Engineer: What surface of the target does the binder cover? The target is a DUF6894 domain-containing protein from Rhizobiaceae, and the binder is an antibody Fv.

Target sequence: MPQRYFFHIRKHNHLQLDPEGVELPSHTAALEEAVEAARELLAVKVRNGEVVNGDQFEITDEKGQIIHVLPFRSVLRLKD

Starting Fv: VH: QVQLQQSGPELEKPGASVKISCKASGYTDTNYYMNWVKQSHGKSLEWIGLINSETGRTSYNQKFRGKATLTVDKSSSTAYMDLLSLTSEDSAVYFCARSDIGETDFAYWGSGTPVTVSS VL: DIELTQSPAIMSASPGEKVTMTCSASSSVSYIHWYQQKSGTSPKRWIYDTSNLDSGVPGRFSGSGSGNSYSLTISSVEAEDDATYYCQQTLEIPYTFGSGTKVEIK

Modelled complex:
């Protein structure tokens, strides 16, 4: 039931590979972990005055199958 | 402007296979997802799967595992979908649709490829 | 799989009327997308990320909602709005679409 998930980061023209992965109990757990990680990464970008743009996680299983595509922007809660 | 040109209509017998092409033209990044969608009877839309155009990594709707196979040819900017072991239930219009990196909506759609499987 | 239920399936409206259609998700989603499809053509992206109008979409269209419940509103329908509108979720694979709301202009 637990399996290893890889949290690759897609930036503009580059895929930043996650070489180690994380062992998690389910696809749902992997999504929850990715949301938290994306929030942390966005916080660093905001603190450094960097552009928050089209970065995303491409989460795969051990076989390389894509199980989630999570844009970093999608974890923000913004109000007019 | 990105345009997606799909191959023409197919008429096939049960048990046959078809290969549908989707060629991207215009200004495009080299890295995007190509999605495939089935539309039955001009109504219901079903997502078949996606392929990362750079790495060839795929994700399939479980309903279409064993039915559909997605590939890309980076040198020709063409994505392909193979449909295997056709039955009358596979008769539909099939669309390719591109989602850009950082987005998940389908910004660009192909013209559609009608597939008719005679019963 | 996340099921999207659109309501109504079909509606008729006269030019100038306000129309609202809904998209209900079987579990909470963060956002949804809307596509317009006219008979015999490909779908077009219409509204993305719940409320952002695609380029060229008339300002009479709006999208709203959160969690399980989303809507598309046309403040004053026009003849060119005669089409089927589909909602889509892309939070989880497999991506899923609603069954569509067909808007017929009298």
């Amino acid at each position: 039931m637990p399996q290893r998930y890889f949290f690759h980061i897609r930036k503009h023209n580059h895929l930043q590979l996650d070489p180690e992965g994380v062992e998690l109990p389910s696809h749902t757990a992997a999504l929850e972990e990715a949301v938290e990680a994306a929030r942390e990464l966005l916080a660093v970008k905001v603190r450094n005055g960097e552009v928050v743009n089209g970065d995303q996680f491409e989460i795969t299983d051990e076989k390389g199958q894509i199980i989630h595509v999570l844009p970093f922007r999608s974890v923000l809660r913004l109000k007019d | 402007q990105v345009q997606l040109q799909q191959s023409g209509p197919e008429l096939e017998k049960p048990g046959a296979s078809v290969k549908i092409s989707c060629k991207a033209s215009g200004y495009t990044d080299t890295n995007y997802y190509m999605n495939w969608v089935k539309q039955s009877h001009g109504k219901s839309l079903e997502w078949i799967g996606l392929i990362n155009s750079e790495t060839g990594r795929t994700s399939y709707n479980q309903k279409f595992r064993g039915k559909a196979t997605l590939t890309v040819d980076k040198s020709s900017s063409t994505a392909y979908m193979d449909l295997l072991s056709l039955t009358s239930e596979d008769s539909a219009v099939y669309f390719c649709a591109r989602s850009d990196i950082g987005e998940t909506d389908f910004a660009y759609w192909g013209s559609g490829t009608p597939v008719t499987v005679s019963s | 799989d996340i099921e999207l239920t659109q309501s109504p399936a079909i509606m008729s409206a006269s030019p100038g009327e306000k129309v609202t259609m809904t998209c209900s998700a079987s579990s909470s989603v963060s956002y949804i997308h809307w596509y317009q499809q006219k008979s015999g053509t490909s779908p077009k992206r219409w509204i993305y990320d719940t409320s952002n109008l695609d380029s060229g979409v008339p300002g009479r269209f709006s999208g709203s909602g959160s969690g399980n419940s989303y809507s598309l509103t046309i403040s004053s329908v026009e003849a060119e709005d005669d089409a089927t509108y589909y909602c889509q979720q892309t939070l989880e694979i497999p991506y899923t679409f609603g069954s569509g709301t067909k808007v017929e202009i009298k």

Analyst: It covers several strands, an adjoining loop and a nearby helix, a surface that mixes charged and hydrophobic side chains. Every structure and effect here is a model's prediction, plausible but unverified by measurement. H: and L: mark the binder's heavy and light chains, each numbered sequentially. Each candidate is built on and compared with the reference, the best design so far.

Engineer: Is the candidate with H:p.Thr58Asp and H:p.Ser59Ile, in CDR-H2, predicted to bind more strongly?

Analyst: No, it is predicted to bind far more weakly. H:Thr58 pairs backbone to backbone with target Ile66, while H:Ser59 rests against that residue and hydrogen-bonds to its backbone. Isoleucine has no hydroxyl for such a bond, but the candidate has no reliable docked structure, and neither substitution can be singled out.

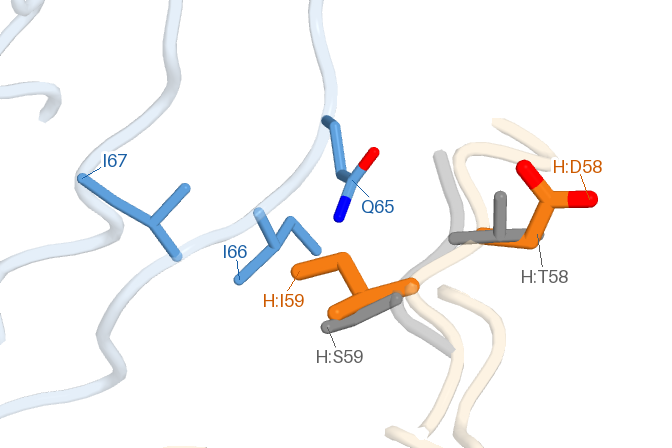
H:p.Thr58Asp and H:p.Ser59Ile are overlaid on the earlier pose near target Gln65, Ile66 and Ile67, with old side chains gray, new ones orange and target residues blue. The close-ups each come from a single predicted structure, whose polar contacts are dashed; the description keeps to bonds found in a majority of the models.

Engineer: Is it predicted to be a worse binder after H:p.Thr58Leu alone?

Analyst: No, it is predicted to bind about the same. Leucine keeps the backbone bond to target Ile66, which plausibly explains the tolerance. Elsewhere, H:Asn52 loses its hydrogen bond to target Glu58, and H:Arg57 approaches the like-charged target Arg10. The starting design remains the reference.

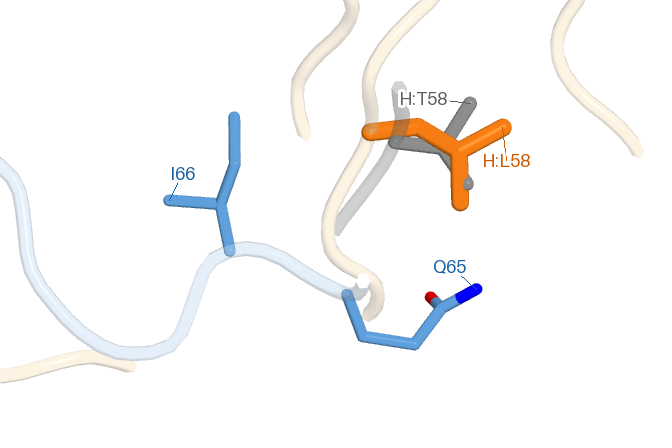
H:p.Thr58Leu is shown with target Gln65 and Ile66.

Engineer: Which direction does predicted binding move with L:p.Ile93Asp, in CDR-L3?

Analyst: Sharply downward, in the prediction. L:Ile93 nestles against target Ile66 and Ile67, and with aspartate the model cannot settle on a placement. A carboxylate is probably costly to bury against those hydrocarbon side chains.

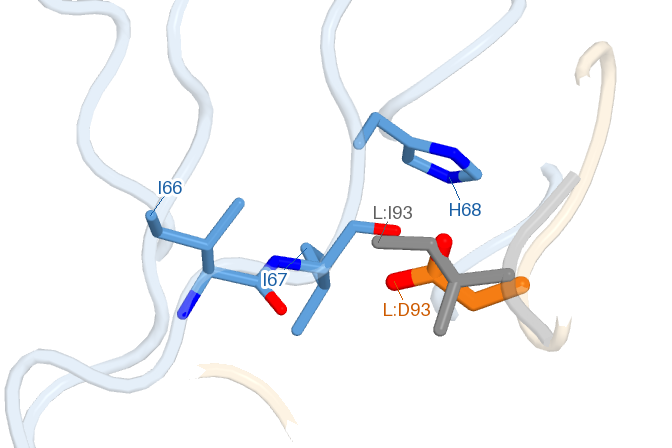
L:p.Ile93Asp is overlaid on the earlier pose beside target Ile66, Ile67 and His68.

Engineer: Is weaker binding expected from H:p.Thr55Lys with L:p.Ile93Leu?

Analyst: Yes, much weaker binding is predicted, with no dependable pose. H:Thr55, in CDR-H2, only grazes target Leu15, and lysine brings length and positive charge there. Leucine keeps L:93 hydrophobic but changes the branching that meets target Ile66 and Ile67. Either could be responsible.

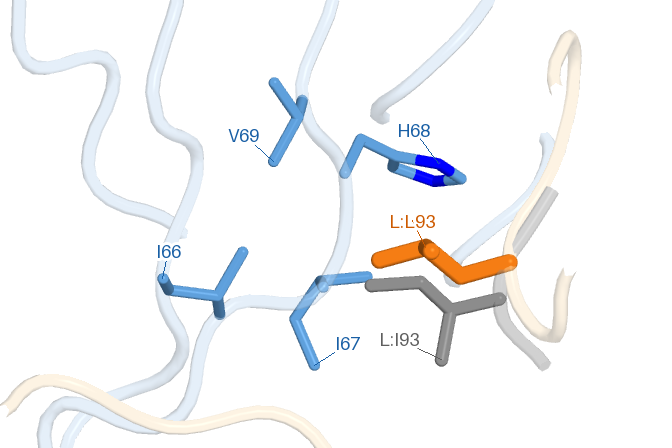
L:p.Ile93Leu is shown with target Ile66, Ile67, His68 and Val69.

Engineer: Is H:p.Leu50Lys, in CDR-H2, likely to hurt the interaction?

Analyst: Yes, it is predicted to hurt badly. H:Leu50 just brushes target Ile66, and the lysine candidate has no trustworthy pose. So light a contact hardly explains the drop; a charge may suit this hydrophobic spot poorly or disturb the antibody's own packing.

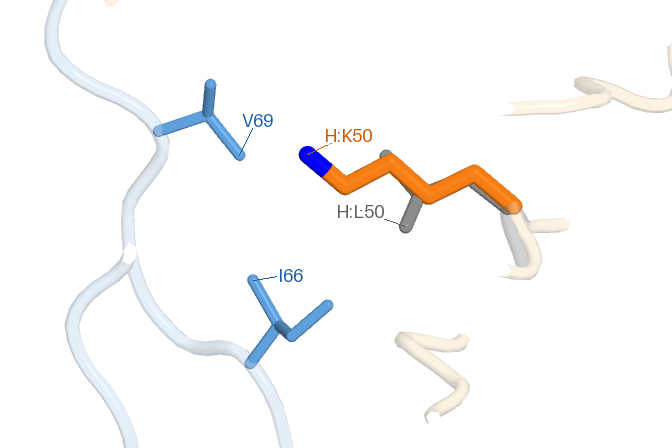
H:p.Leu50Lys is overlaid on the earlier pose near target Ile66 and Val69.

Engineer: Is the H:p.Glu54Asp candidate, also in CDR-H2, predicted to bind more strongly?

Analyst: Yes, it appears to, and it becomes the reference. Glutamate scarcely reaches target Arg10, whereas aspartate forms a salt bridge with it. The charge is unchanged, so the shorter side chain presumably positions it better. H:Asn31 also settles against that arginine, while H:Asn52 loses its bond to target Glu58.

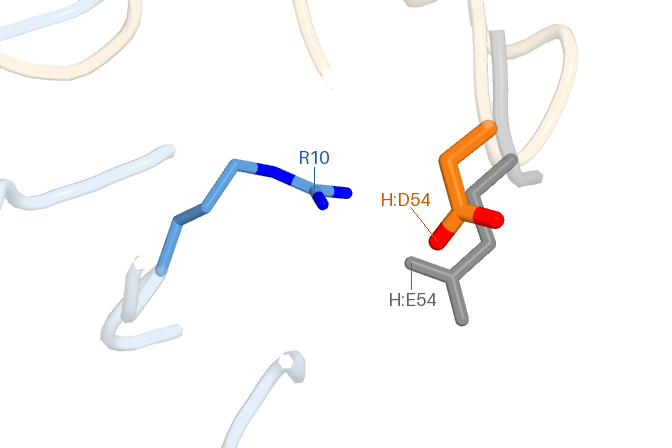
H:p.Glu54Asp is shown with target Arg10.

Engineer: Is it expected to be a worse binder after L:p.Ser30Leu, in CDR-L1?

Analyst: No, it is predicted to bind better, so leucine is carried forward. Serine makes no lasting contact, but leucine lightly meets target Val35, Leu70, Ser74 and Val75. Covering this mostly hydrophobic patch seems to outweigh the loss of the hydrogen bond from H:Asn31 to target Arg10.

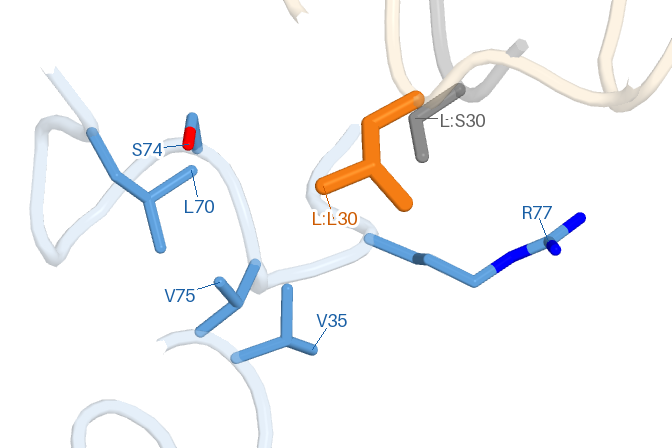
L:p.Ser30Leu is shown with target Val35, Leu70, Ser74, Val75 and Arg77.

Engineer: Which way does computed binding move with H:p.Asn52Ile, in CDR-H2, plus L:p.Ile93Gln?

Analyst: Steeply downward, as modelled. In the reference, H:Asn52 hydrogen-bonds to target Arg10; isoleucine only leans on it. Glutamine at L:93 still lies against target Ile66, but trades side-chain packing on target Ile67 for a backbone bond. Bulk near the arginine or polarity near the isoleucines could be the cause.

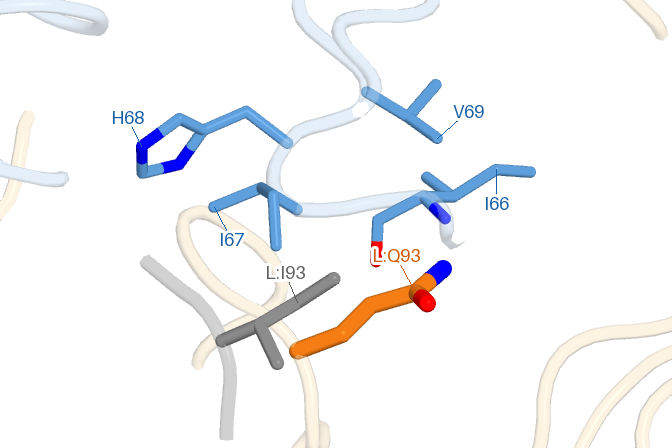
L:p.Ile93Gln is shown with target Ile66, Ile67, His68 and Val69.

Engineer: Is weaker binding expected from H:p.Asn52Ala?

Analyst: No, better binding is predicted, and this becomes the reference. Alanine gives up the hydrogen bond to target Arg10 and only skims target Arg10, Glu58 and Ile66. Meanwhile H:Tyr33 gains a bond to that arginine, perhaps because the small side chain leaves room. The asparagine's bond thus looks dispensable.

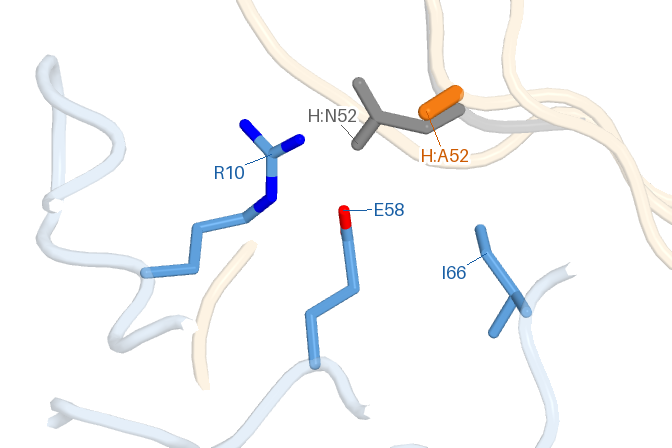
H:p.Asn52Ala is shown with target Arg10, Glu58 and Ile66.

Engineer: Is L:p.Tyr31Glu, in CDR-L1, likely to hurt?

Analyst: No, the modelled interaction stays about the same, and the reference stands. Tyrosine lies against target Ser74, while glutamate finds no stable partner. L:Leu30 closes in on target Ser74 and Val75, which may compensate. A hydrogen bond to target Gln65 also passes from H:Arg65 to H:Thr58.

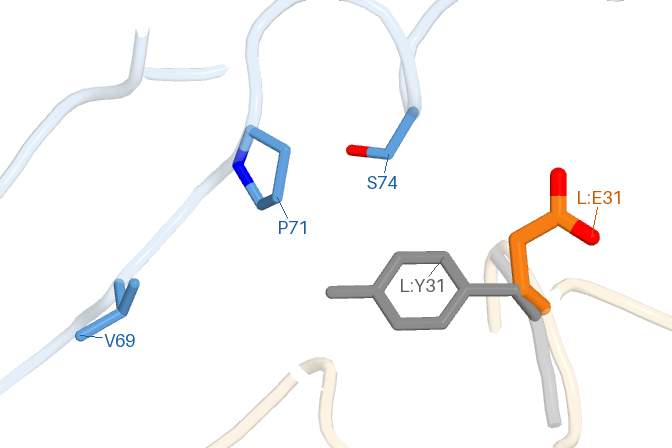
L:p.Tyr31Glu is shown with target Val69, Pro71 and Ser74.

Engineer: Is the H:p.Asp29Thr candidate, in CDR-H1, predicted to bind more strongly?

Analyst: No, it appears comparable and is not kept. Aspartate makes only glancing contact with target His12, and threonine makes none that persists. This peripheral charge seems to contribute little.

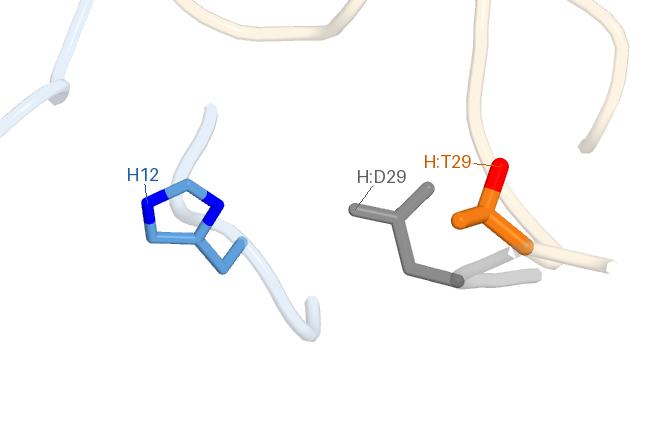
H:p.Asp29Thr is shown with target His12.

Engineer: Is it predicted to be a worse binder after H:p.Asp100Glu, in CDR-H3, together with L:p.Tyr31Glu?

Analyst: No, predicted binding is about the same. Neither acid at H:100 engages the target consistently, and glutamate at L:31 only brushes target Ser74, where tyrosine sits snugly. Neither substitution is carried forward.

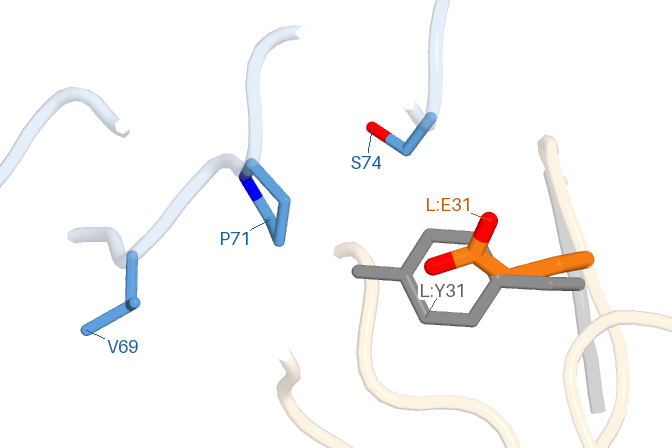
In this paired candidate, L:p.Tyr31Glu is shown with target Val69, Pro71 and Ser74.

Engineer: Where does modelled binding go with L:p.Tyr31Glu and its neighbor L:p.Ile32Val?

Analyst: Nowhere; the prediction stays flat and the reference holds. L:32 has no regular target contact with either side chain. Glutamate skims target Ser74, and L:Leu30 again presses against target Ser74 and Val75. The tyrosine ring appears replaceable, though glutamate offers no advantage.

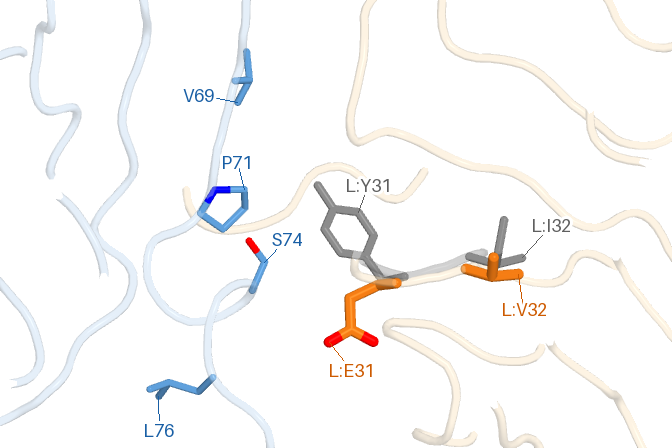
L:p.Tyr31Glu and L:p.Ile32Val are shown with target Val69, Pro71, Ser74 and Leu76.

Engineer: Is weaker binding expected from H:p.Asp54Pro?

Analyst: Yes, weaker binding is predicted, so aspartate stays. Proline loses the salt bridge to target Arg10 and makes no lasting contact, and H:Arg57 loses a hydrogen bond to target His8. H:Asn31 regains its bond to the arginine and L:Leu30 meets target Val75, apparently without making up the loss. Proline may also constrain the loop, but the results at H:54 fit a need for a well-placed negative charge.

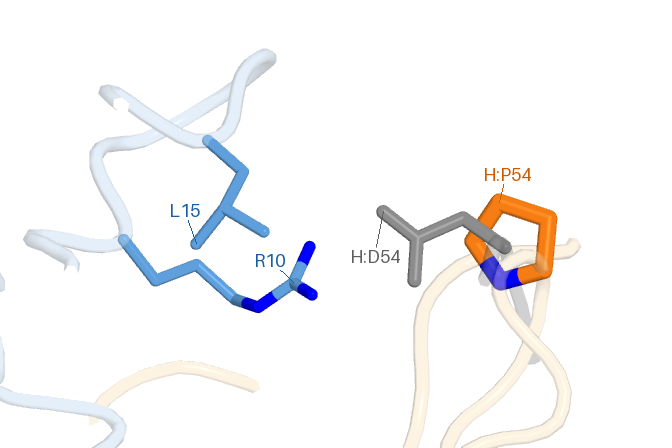
H:p.Asp54Pro is shown with target Arg10 and Leu15.

Engineer: Are H:p.Asp105Ser, in CDR-H3, and L:p.Leu91Tyr, in CDR-L3, likely to hurt together?

Analyst: No, they should help, according to the model, and both enter the reference. Leucine at L:91 contacts target Leu31; the larger tyrosine spans target Leu31 and Val35. L:Leu30 gains packing against target Val75, while L:Ile93 slips off target Ile66. H:105 has no persistent target contact before or after. Broader hydrophobic coverage is a plausible reason, but an indirect effect of the serine cannot be excluded.

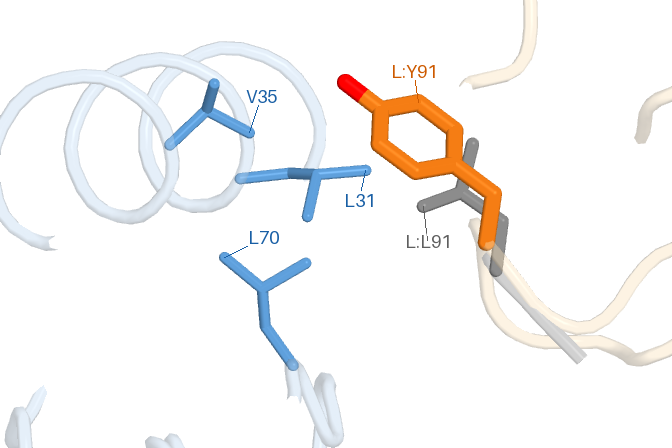
L:p.Leu91Tyr is shown with target Leu31, Val35 and Leu70.

Engineer: Is the candidate with H:p.Gly102Thr, in CDR-H3, and L:p.Ile93Val predicted to bind more strongly?

Analyst: No, it is predicted to bind more weakly. The backbone of H:Gly102 hydrogen-bonds to target Gln56, whereas threonine rests against target Gly54. H:Ile101 takes over the backbone bond and meets target His12, and H:Tyr33 loses its bond to target Gln56 while leaning on target Arg10. Valine keeps the contact with target Ile67, but L:Glu92 leaves target Leu31. Either the added bulk in CDR-H3 or the smaller side chain in CDR-L3 could drive this rearrangement.

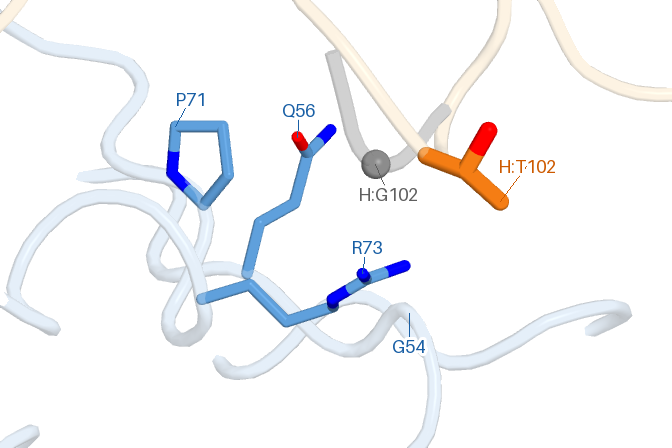
H:p.Gly102Thr is shown with target Gly54, Gln56, Pro71 and Arg73.

Engineer: Which design is best overall?

Analyst: The one carrying H:p.Asn52Ala, H:p.Glu54Asp, H:p.Asp105Ser, L:p.Ser30Leu and L:p.Leu91Tyr. It is predicted to bind far better than the start, with a confidently modelled interface.

Final Fv: VH: QVQLQQSGPELEKPGASVKISCKASGYTDTNYYMNWVKQSHGKSLEWIGLIASDTGRTSYNQKFRGKATLTVDKSSSTAYMDLLSLTSEDSAVYFCARSDIGETSFAYWGSGTPVTVSS VL: DIELTQSPAIMSASPGEKVTMTCSASSSVLYIHWYQQKSGTSPKRWIYDTSNLDSGVPGRFSGSGSGNSYSLTISSVEAEDDATYYCQQTYEIPYTFGSGTKVEIK

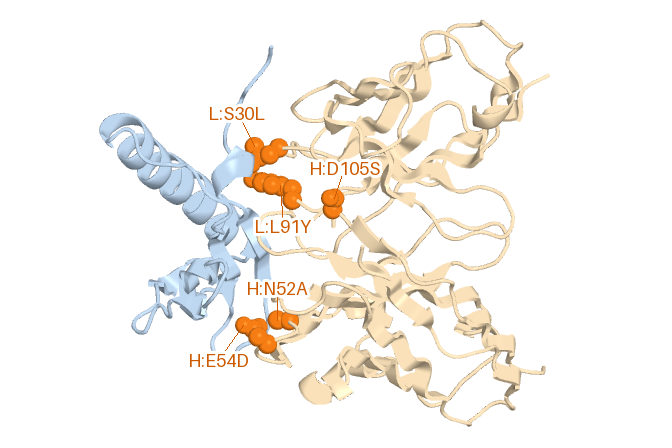
The final complex has the target in pale blue, the binder in pale orange and the side chains that differ from the start as orange spheres.

Engineer: What does this target want from a binder?

Analyst: Around target Arg10, the predictions favor a short acid at H:54 and a small side chain at H:52. H:Tyr33 hydrogen-bonds to target Arg10, Gln56 and Glu58, and the backbone of H:Gly102 also holds target Gln56. Along target Ile66, they favor keeping the backbone pairing at H:58, where threonine or leucine serves, beside the bond from H:Ser59.

On the light chain, they favor hydrophobic coverage: leucine at L:30 against target Val75, isoleucine at L:93 against target Ile67 and, on evidence shared with H:Ser105, tyrosine at L:91 over target Leu31 and Val35. H:29, H:100, L:31 and L:32 tolerate the changes tried.

The predictions disfavor lysine at H:50, aspartate at L:93 and proline at H:54. Every candidate that alters L:Ile93 fares worse, although only aspartate is tried alone.